Q: A loop tryptophan, with its broad aromatic face, is the landmark of this site on steroid delta-isomerase from the Terrabacteria group. How does the starting nanobody meet it?

The target sequence: MPTEQEMKASLQKYLEGFNEGNSEKVISLFAEDARVEDPVGSEPLKGKASITTFFQQAIPSVKRLELAAPIRGSHGNAAAMAFNIYVEMEGKGAVIRCIDVMTFNDDGFIIDMKAYWGPEDVQS

The starting nanobody (VHH): QLQLVESGGGLVQAGGSLRLSCTASGSIFVAGWFRQGPGKEREFVAYIGWDGRNTYYADSVKGRFTISRDNAKNTLYLQMNSLKSEDTAVYYCAALDLSSAFRKVWGKGTRVTVSS

Structure prediction before any mutation:
């Protein structure tokens, strides 16, 4: 089981990878059999191939991610973060207030990621 | 994947009105209208936020054009009033695709011709 500090470091690397434009850094955090529901309510992505395609598209499409509060650990194999997603289309932008919850396997890879935001969490 | 289809273009006399529609094959997020006149670069026309409350317009169309959306129908609208010859262009809708990590998607366009 990863430590709380290891899980928090993984979430920090997720933010860094997005902001650096480094999709491999983000993709490397996920287990081969990981599941991503982003946002919650969409069709889940299952397995590293689908997840790779998703982040290769997402990272160039998102302007930046910005942590909104300190990353949260847990007493188990999960960690969460509240952060802002900045997107824009031809210079016009929106900000999405998001919470990611990530669950880890014993080797410290993400096996489940759920991203929470709804229409009321969008500021455009 | 997400597809956008514009409709409502056509020939109209100066001073007239047209309403453009853009129907999406799925949920759209941030969306807008753009246009490309003959021999010109594509330019911004109007933008609308997710919930329909936040709108922005190019100076050349303010007071004449109104952007709106119906999220239940996955449809974006552009009401164009008091049309001028300089409004002649192919009009494109564009949106960020929620299901593809906010990938930008463009329609194929609808032609508007303002005569005389």
């Amino acid at each position: 089981m990863p430590t709380e500090q290891e899980m928090k470091a993984s979430l920090q690397k997720y933010l860094e990878g997005f902001n650096e434009g480094n999709s491999e850094k983000v993709i490397s955090l996920f287990a081969e059999d990981a599941r991503v529901e982003d946002p919650v309510g969409s069709e889940p992505l299952k397995g590293k191939a689908s997840i790779t395609t998703f982040f290769q598209q997402a990272i160039p499409s998102v302007k930046r991610l910005e942590l909104a509060a300190p990353i949260r650990g847990s007493h188990g194999n999960a960690a969460a973060m509240a952060f802002n997603i900045y997107v824009e289309m031809e210079g016009k932008g929106a900000v999405i207030r998001c919470i990611d919850v990530m669950t880890f396997n014993d080797d410290g890879f993400i096996i489940d990621m759920k991203a929470y935001w709804g229409p009321e969490d969008v500021q455009s | 994947q997400l597809q956008l289809v514009e409709s409502g273009g056509g020939l109209v006399q100066a001073g007239g009105s047209l309403r453009l529609s853009c129907t999406a094959s799925g949920s759209i997020f941030v969306a807008g209208w753009f246009r490309q006149g003959p021999g010109k670069e594509r330019e911004f026309v109007a933008y609308i936020g997710w919930d329909g409350r936040n709108t922005y317009y190019a100076d050349s169309v303010k007071g004449r054009f109104t952007i709106s959306r119906d999220n239940a129908k996955n449809t974006l609208y552009l009401q164009m009033n008091s049309l001028k010859s300089e409004d002649t262009a192919v009009y494109y809708c564009a949106a960020l695709d929620l299901s593809s990590a906010f990938r930008k998607v463009w329609g194929k366009g609808t032609r508007v011709t303002v005569s005389s």

A: Everything said here about structures and binding is computed rather than measured. Numbering runs sequentially along each chain and follows no antibody scheme. The tryptophan is target W117, and binder F29, L98 and F102 gather around it, with both phenylalanines also reaching target V87 and I96. Binder W50 lies against target P119 and V122, while the binder's framework residues F34, F44 and Y47 cover target M89, E90 and K92. Each candidate is compared with the working design, meaning the best sequence so far.

Q: What does S100P do in the binder's CDR3 loop?

A: It ranks lower. S100 only grazes target Q57, yet with proline there is no reliable model of the complex. Proline restricts the backbone and removes an amide hydrogen, so it may disturb the shape of the loop.

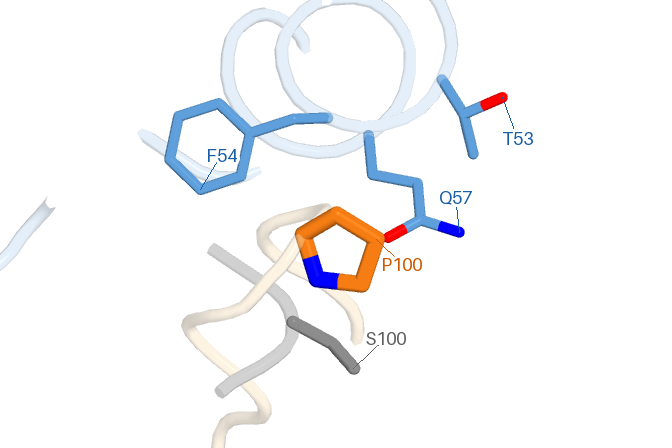
Binder S100P, laid onto the earlier pose near target T53, F54 and Q57, with the old side chain gray, the new one orange and target residues blue. The close-ups each come from a single predicted structure, whose polar contacts are dashed; the text counts only contacts that most of the models share.

Q: And A31E, in CDR1?

A: Predicted binding is weaker. A31 makes glancing contact with target M89, and the glutamate candidate cannot be placed with confidence. A longer, charged side chain may fit poorly beside that methionine.

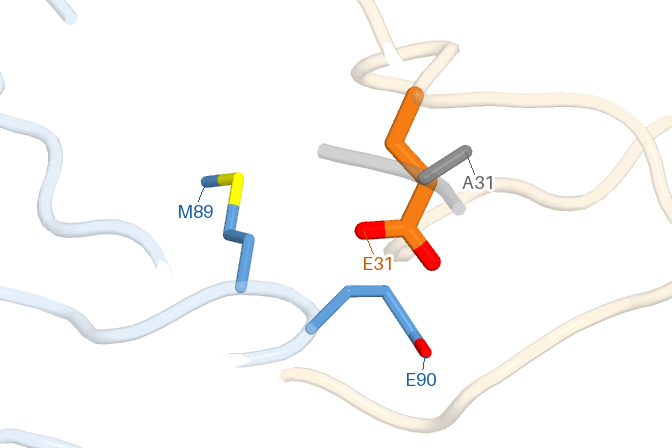
Binder A31E beside target M89 and E90.

Q: How does F102A fare in CDR3?

A: It is predicted to be damaging. The phenyl ring rests on target V87, I96 and W117, and without it the binding mode becomes uncertain. A methyl group probably cannot cover that hydrophobic patch.

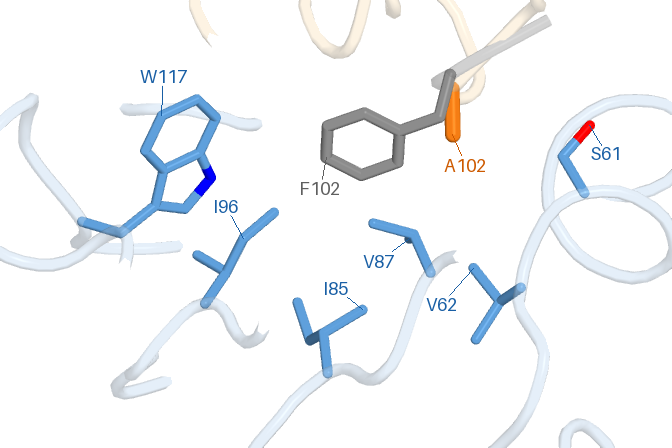
Binder F102A with target V87, I96 and W117.

Q: What about isoleucine there, F102I?

A: This candidate also ranks lower. No dependable arrangement replaces the ring's contacts with target V87, I96 and W117. Isoleucine is hydrophobic too, which suggests that the reach or flat shape of phenylalanine matters.

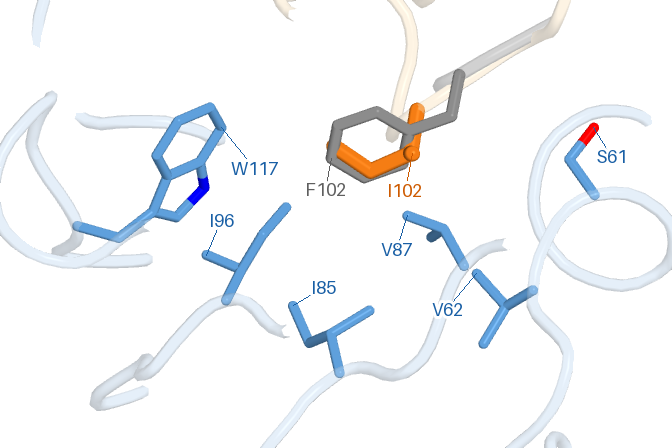
Binder F102I with target V87, I96 and W117.

Q: What happens with G49H in CDR2?

A: It is expected to be a weaker binder. G49 just brushes target S124, and with histidine the nanobody has no well-defined placement. There may be too little room for a ring, or the loop may need glycine's flexibility.

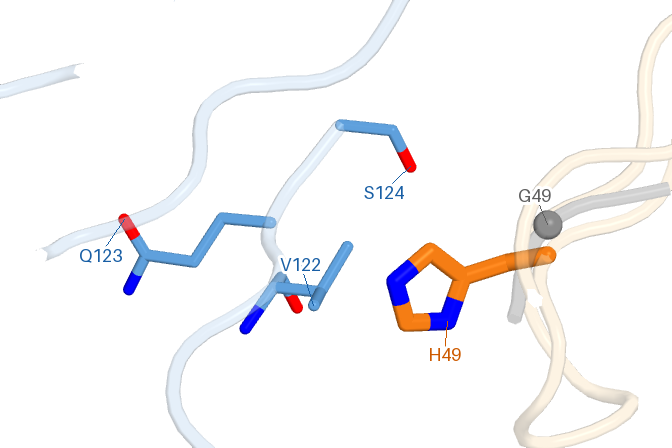
Binder G49H near target V122, Q123 and S124.

Q: And F29A, in CDR1?

A: It is predicted to be tolerated, ranking about the same. F29 lies against target V87, A94, I96, W117 and V122, whereas alanine only skims V122. Contacts gained elsewhere may compensate: binder W50 makes a backbone hydrogen bond to target S124, binder A101 meets target Q57, and binder F102 reaches target V62. The substitution is not carried forward.

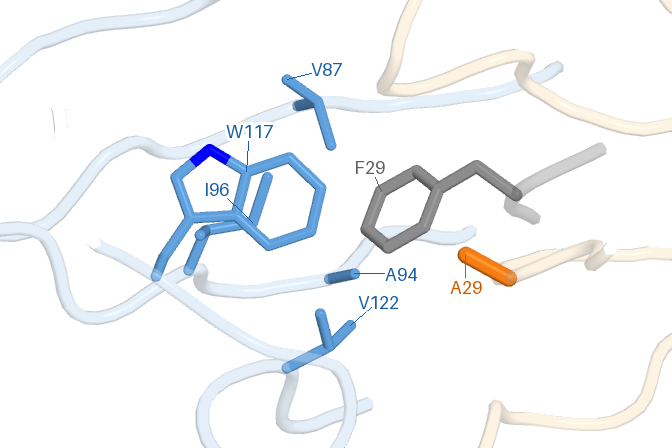
Binder F29A with target V87, A94, I96, W117 and V122.

Q: What of A94F, at the base of the binder's CDR3?

A: Predicted binding is weaker. Binder A94 lightly touches target M89, and phenylalanine leaves the complex unresolved. The ring may crowd a place where only a small side chain fits.

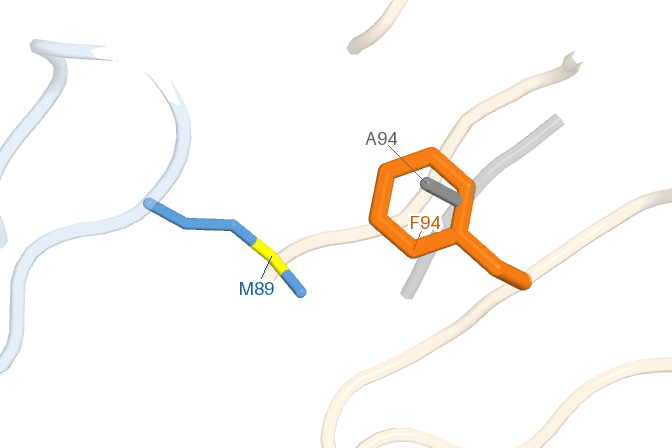
Binder A94F beside target M89.

Q: How does A101L compare, further along CDR3?

A: It ranks about level, so the working design keeps alanine. Both side chains sit on the target's helical residues F54 and A58, and binder W50 gains a backbone hydrogen bond to target S124. The extra nonpolar bulk seems to fit without adding much.

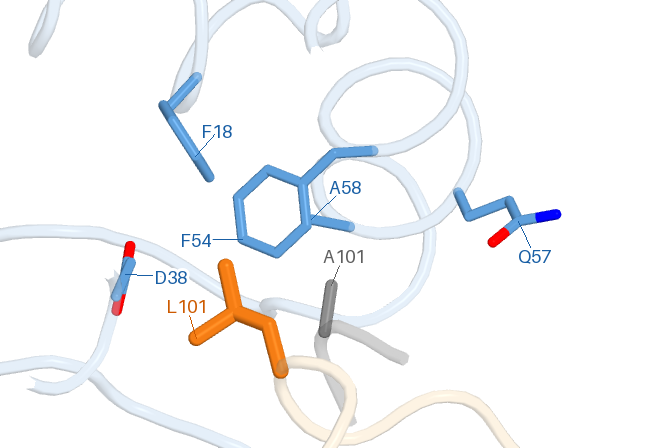
Binder A101L with target F54, Q57 and A58.

Q: What does N54Y do in CDR2?

A: It is predicted to be damaging. Binder N54 rests against target S124 and hydrogen bonds to its backbone, while the tyrosine candidate yields no trustworthy pose. A long aromatic side chain probably cannot reproduce the short amide's geometry.

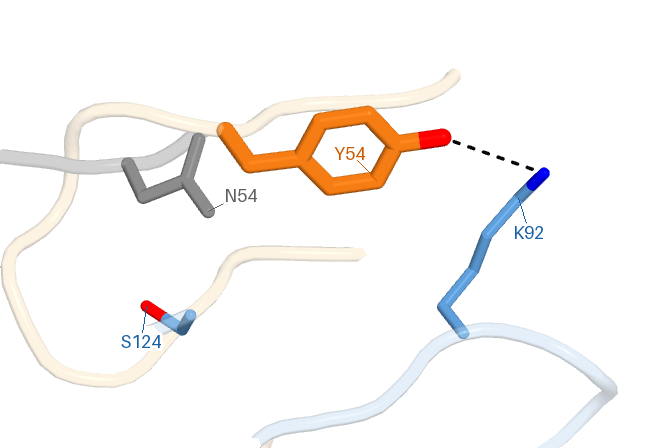
Binder N54Y near target K92 and S124.

Q: And L96W, in CDR3?

A: That candidate ranks lower. Binder L96 nestles against target V87 and M89, and with tryptophan the docking becomes uncertain. The indole may be too large for the space over this strand.

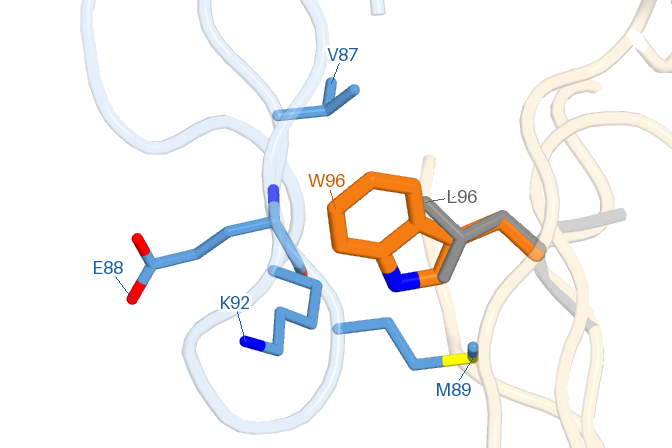
Binder L96W, laid onto the earlier pose, with target V87, E88, M89 and K92.

Q: Back in CDR1, what about A31Y?

A: It is expected to be a weaker binder. Alanine's faint contact with target M89 gives way to a complex that cannot be modelled reliably. Since glutamate and tyrosine both rank lower, size is a likelier shared cause than charge.

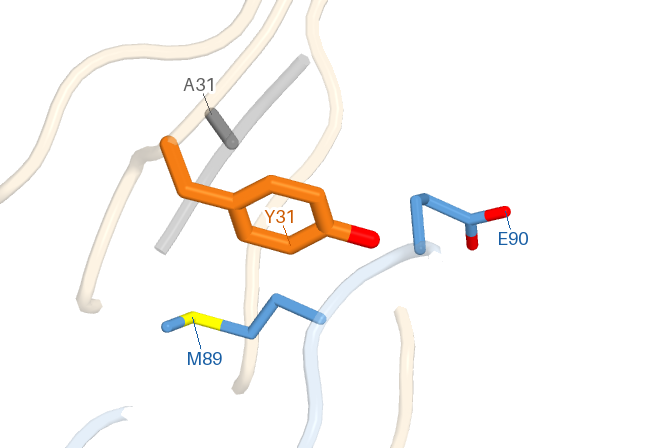
Binder A31Y beside target M89 and E90.

Q: What happens with W50Y in CDR2?

A: Predicted binding is much stronger, and this candidate becomes the working design. Tyrosine keeps tryptophan's contacts with target P119 and V122 and adds a backbone hydrogen bond to target S124. The smaller ring may let the loop settle better. However, the same bond appears with F29A and A101L, which rank no higher, so the contacts alone do not explain so large a gain.

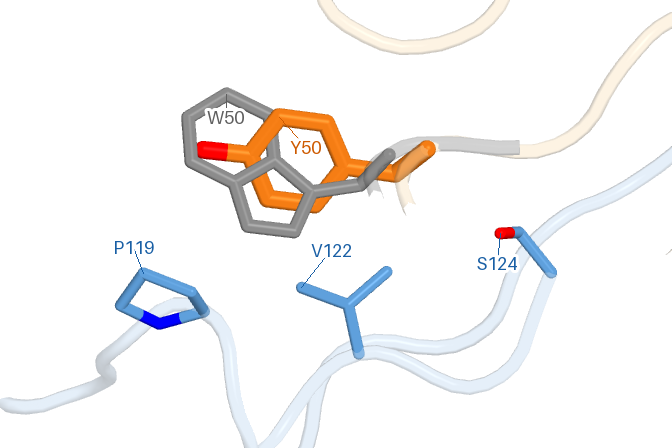
Binder W50Y with target P119, V122 and S124.

Q: On that background, how does F102N fare?

A: It ranks far lower. The ring's packing against target V87, I96 and W117 is gone, and no convincing pose remains. A small polar amide is presumably a poor partner for this nonpolar surface, where burial would cost it its hydrogen bonds to water.

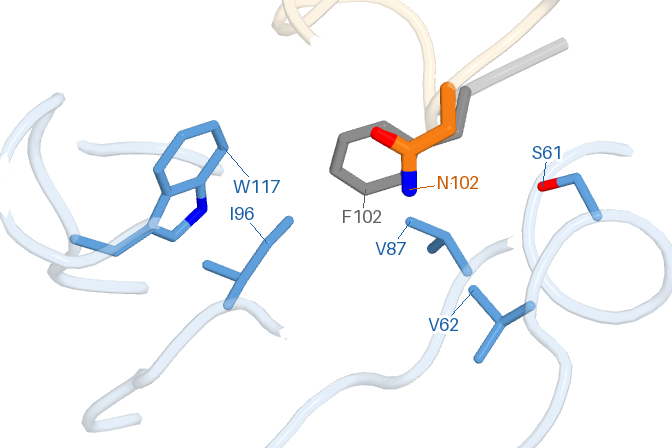
Binder F102N with target V87, I96 and W117.

Q: And F29Y?

A: It is predicted to be advantageous and joins W50Y in the working design. Beforehand, F29 contacts target V87, A94, I96 and V122; tyrosine keeps V122 but shifts to target W117 and P119. Its hydroxyl may suit this loop surface better than the nonpolar strands.

The neighbors adjust too. Binder A94, L98 and A101 gain contacts with target M89, I96 and Q57, respectively, while binder Y50 loses target V122 and binder F102 loses target I96. The benefit may lie in this wider repacking.

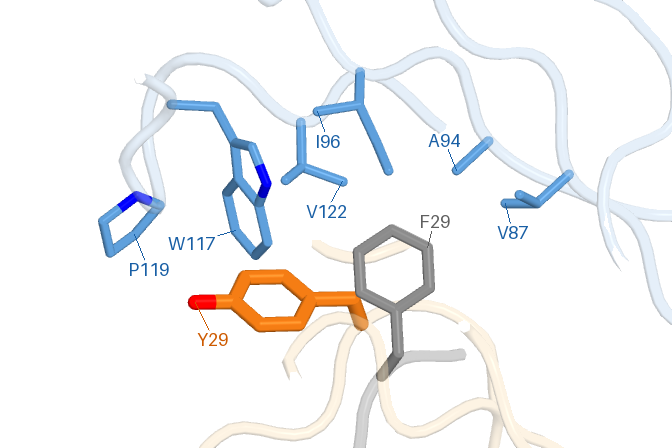
Binder F29Y with target V87, A94, I96, W117, P119 and V122.

Q: What does F102L do?

A: It is expected to be a much weaker binder. F102 now sits among target A58, V62, I85 and V87, whereas leucine only brushes target S61, V62, I85, V87 and I96. Binder Y47 gains a contact with target S124, but binder Y50 loses its backbone hydrogen bond there. Leucine apparently cannot fill the space as the ring does.

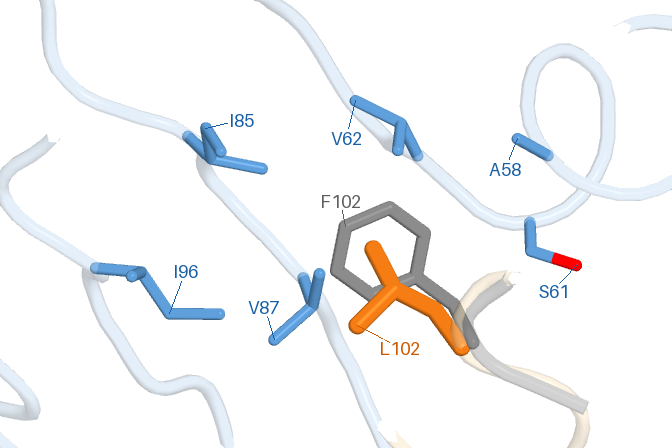
Binder F102L among target A58, S61, V62, I85, V87 and I96.

Q: How about A101S, next door?

A: It ranks lower. Alanine contacts target F54, Q57 and A58; serine keeps Q57 and A58 but loses F54, although binder F102 regains target I96. Given that leucine is tolerated in the starting design, this spot on the helix seems to prefer a nonpolar side chain to a hydroxyl.

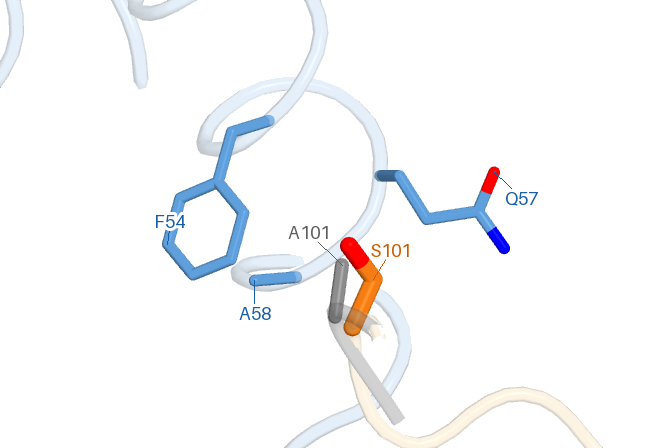
Binder A101S with target F54, Q57 and A58.

Q: What about S99F, in the same loop?

A: This candidate is expected to be a stronger binder, and the substitution is carried forward with W50Y and F29Y. Serine scarcely reaches target D38, P39 and W117, while phenylalanine lies against target P39, S42 and W117. Proline and tryptophan both offer good surfaces for nonpolar packing, which plausibly accounts for the gain.

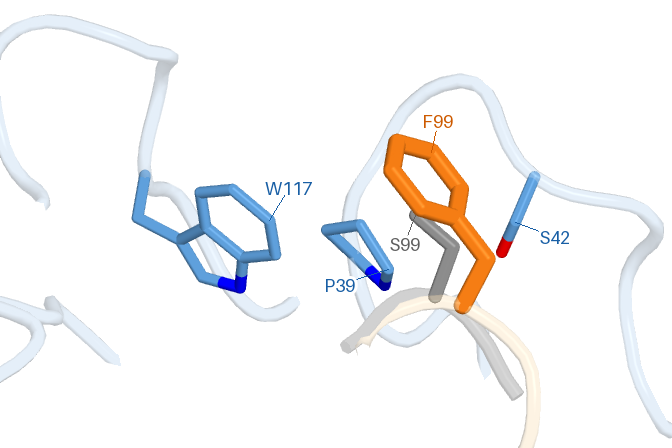
Binder S99F with target P39, S42 and W117.

Q: How does Y29D compare?

A: Predicted binding is weaker. Aspartate trades tyrosine's packing against target W117, P119 and V122 for a hydrogen bond to target S124. Binder V30 and L98 pick up target A94 and V122, respectively, but binder Y50 loses target P119 and binder F102 loses target A58. The new contacts apparently do not repay the lost aromatic packing.

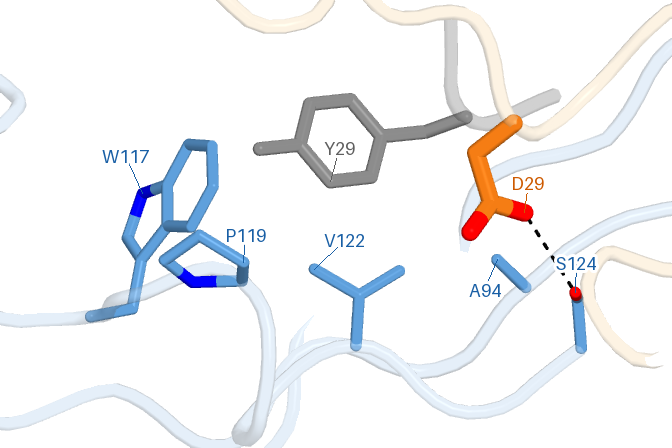
Binder Y29D with target W117, P119, V122 and S124.

Q: And F99L?

A: It is predicted to be tolerated, with about the same rank, so F99 stays. Leucine holds on to target P39 and W117 and gives up S42, while binder V30 gains target A94 and binder L98 gains target V122. This suggests that hydrophobic coverage matters more here than aromaticity.

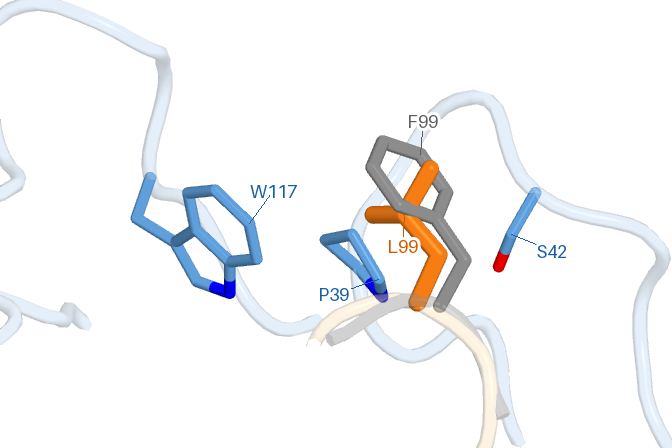
Binder F99L with target P39, S42 and W117.

Q: Which design ranks highest overall?

A: The one carrying F29Y, W50Y and S99F. It ranks far higher than the start, and its interface is predicted with confidence.

Its sequence: QLQLVESGGGLVQAGGSLRLSCTASGSIYVAGWFRQGPGKEREFVAYIGYDGRNTYYADSVKGRFTISRDNAKNTLYLQMNSLKSEDTAVYYCAALDLFSAFRKVWGKGTRVTVSS

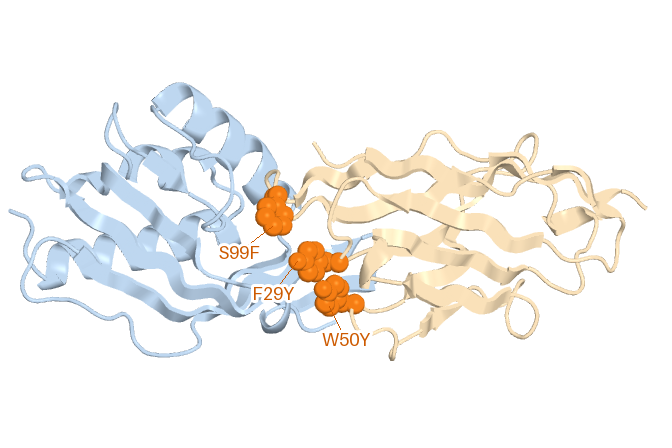
The whole final complex, with the target pale blue, the binder pale orange and the side chains of F29Y, W50Y and S99F as orange spheres.

Q: So what does this target want from a binder?

A: The predictions favor hydrophobic cover around target W117, supplied by binder Y29, L98 and F99, with leucine serving about equally at 99. They favor tyrosine at both binder 29 and 50, against target P119. Binder 102 looks especially demanding: phenylalanine fits among target A58, V62, I85 and V87, and alanine, isoleucine, leucine and asparagine all rank lower. Beside it, binder 101 suits a nonpolar side chain facing target F54.

Around this core, binder F34, A94 and L96 meet target M89, and binder F44, Y47 and Y56 meet target K92. The modelled polar links include hydrogen bonds from binder Y50 and N54 to target S124 and a salt bridge from binder K104 to target E90, though several of these surrounding positions are untested by substitution.

The predictions argue against added bulk at binder 31, 49, 54, 94 and 96, against proline at 100, and against small polar side chains at 29, 101 and 102.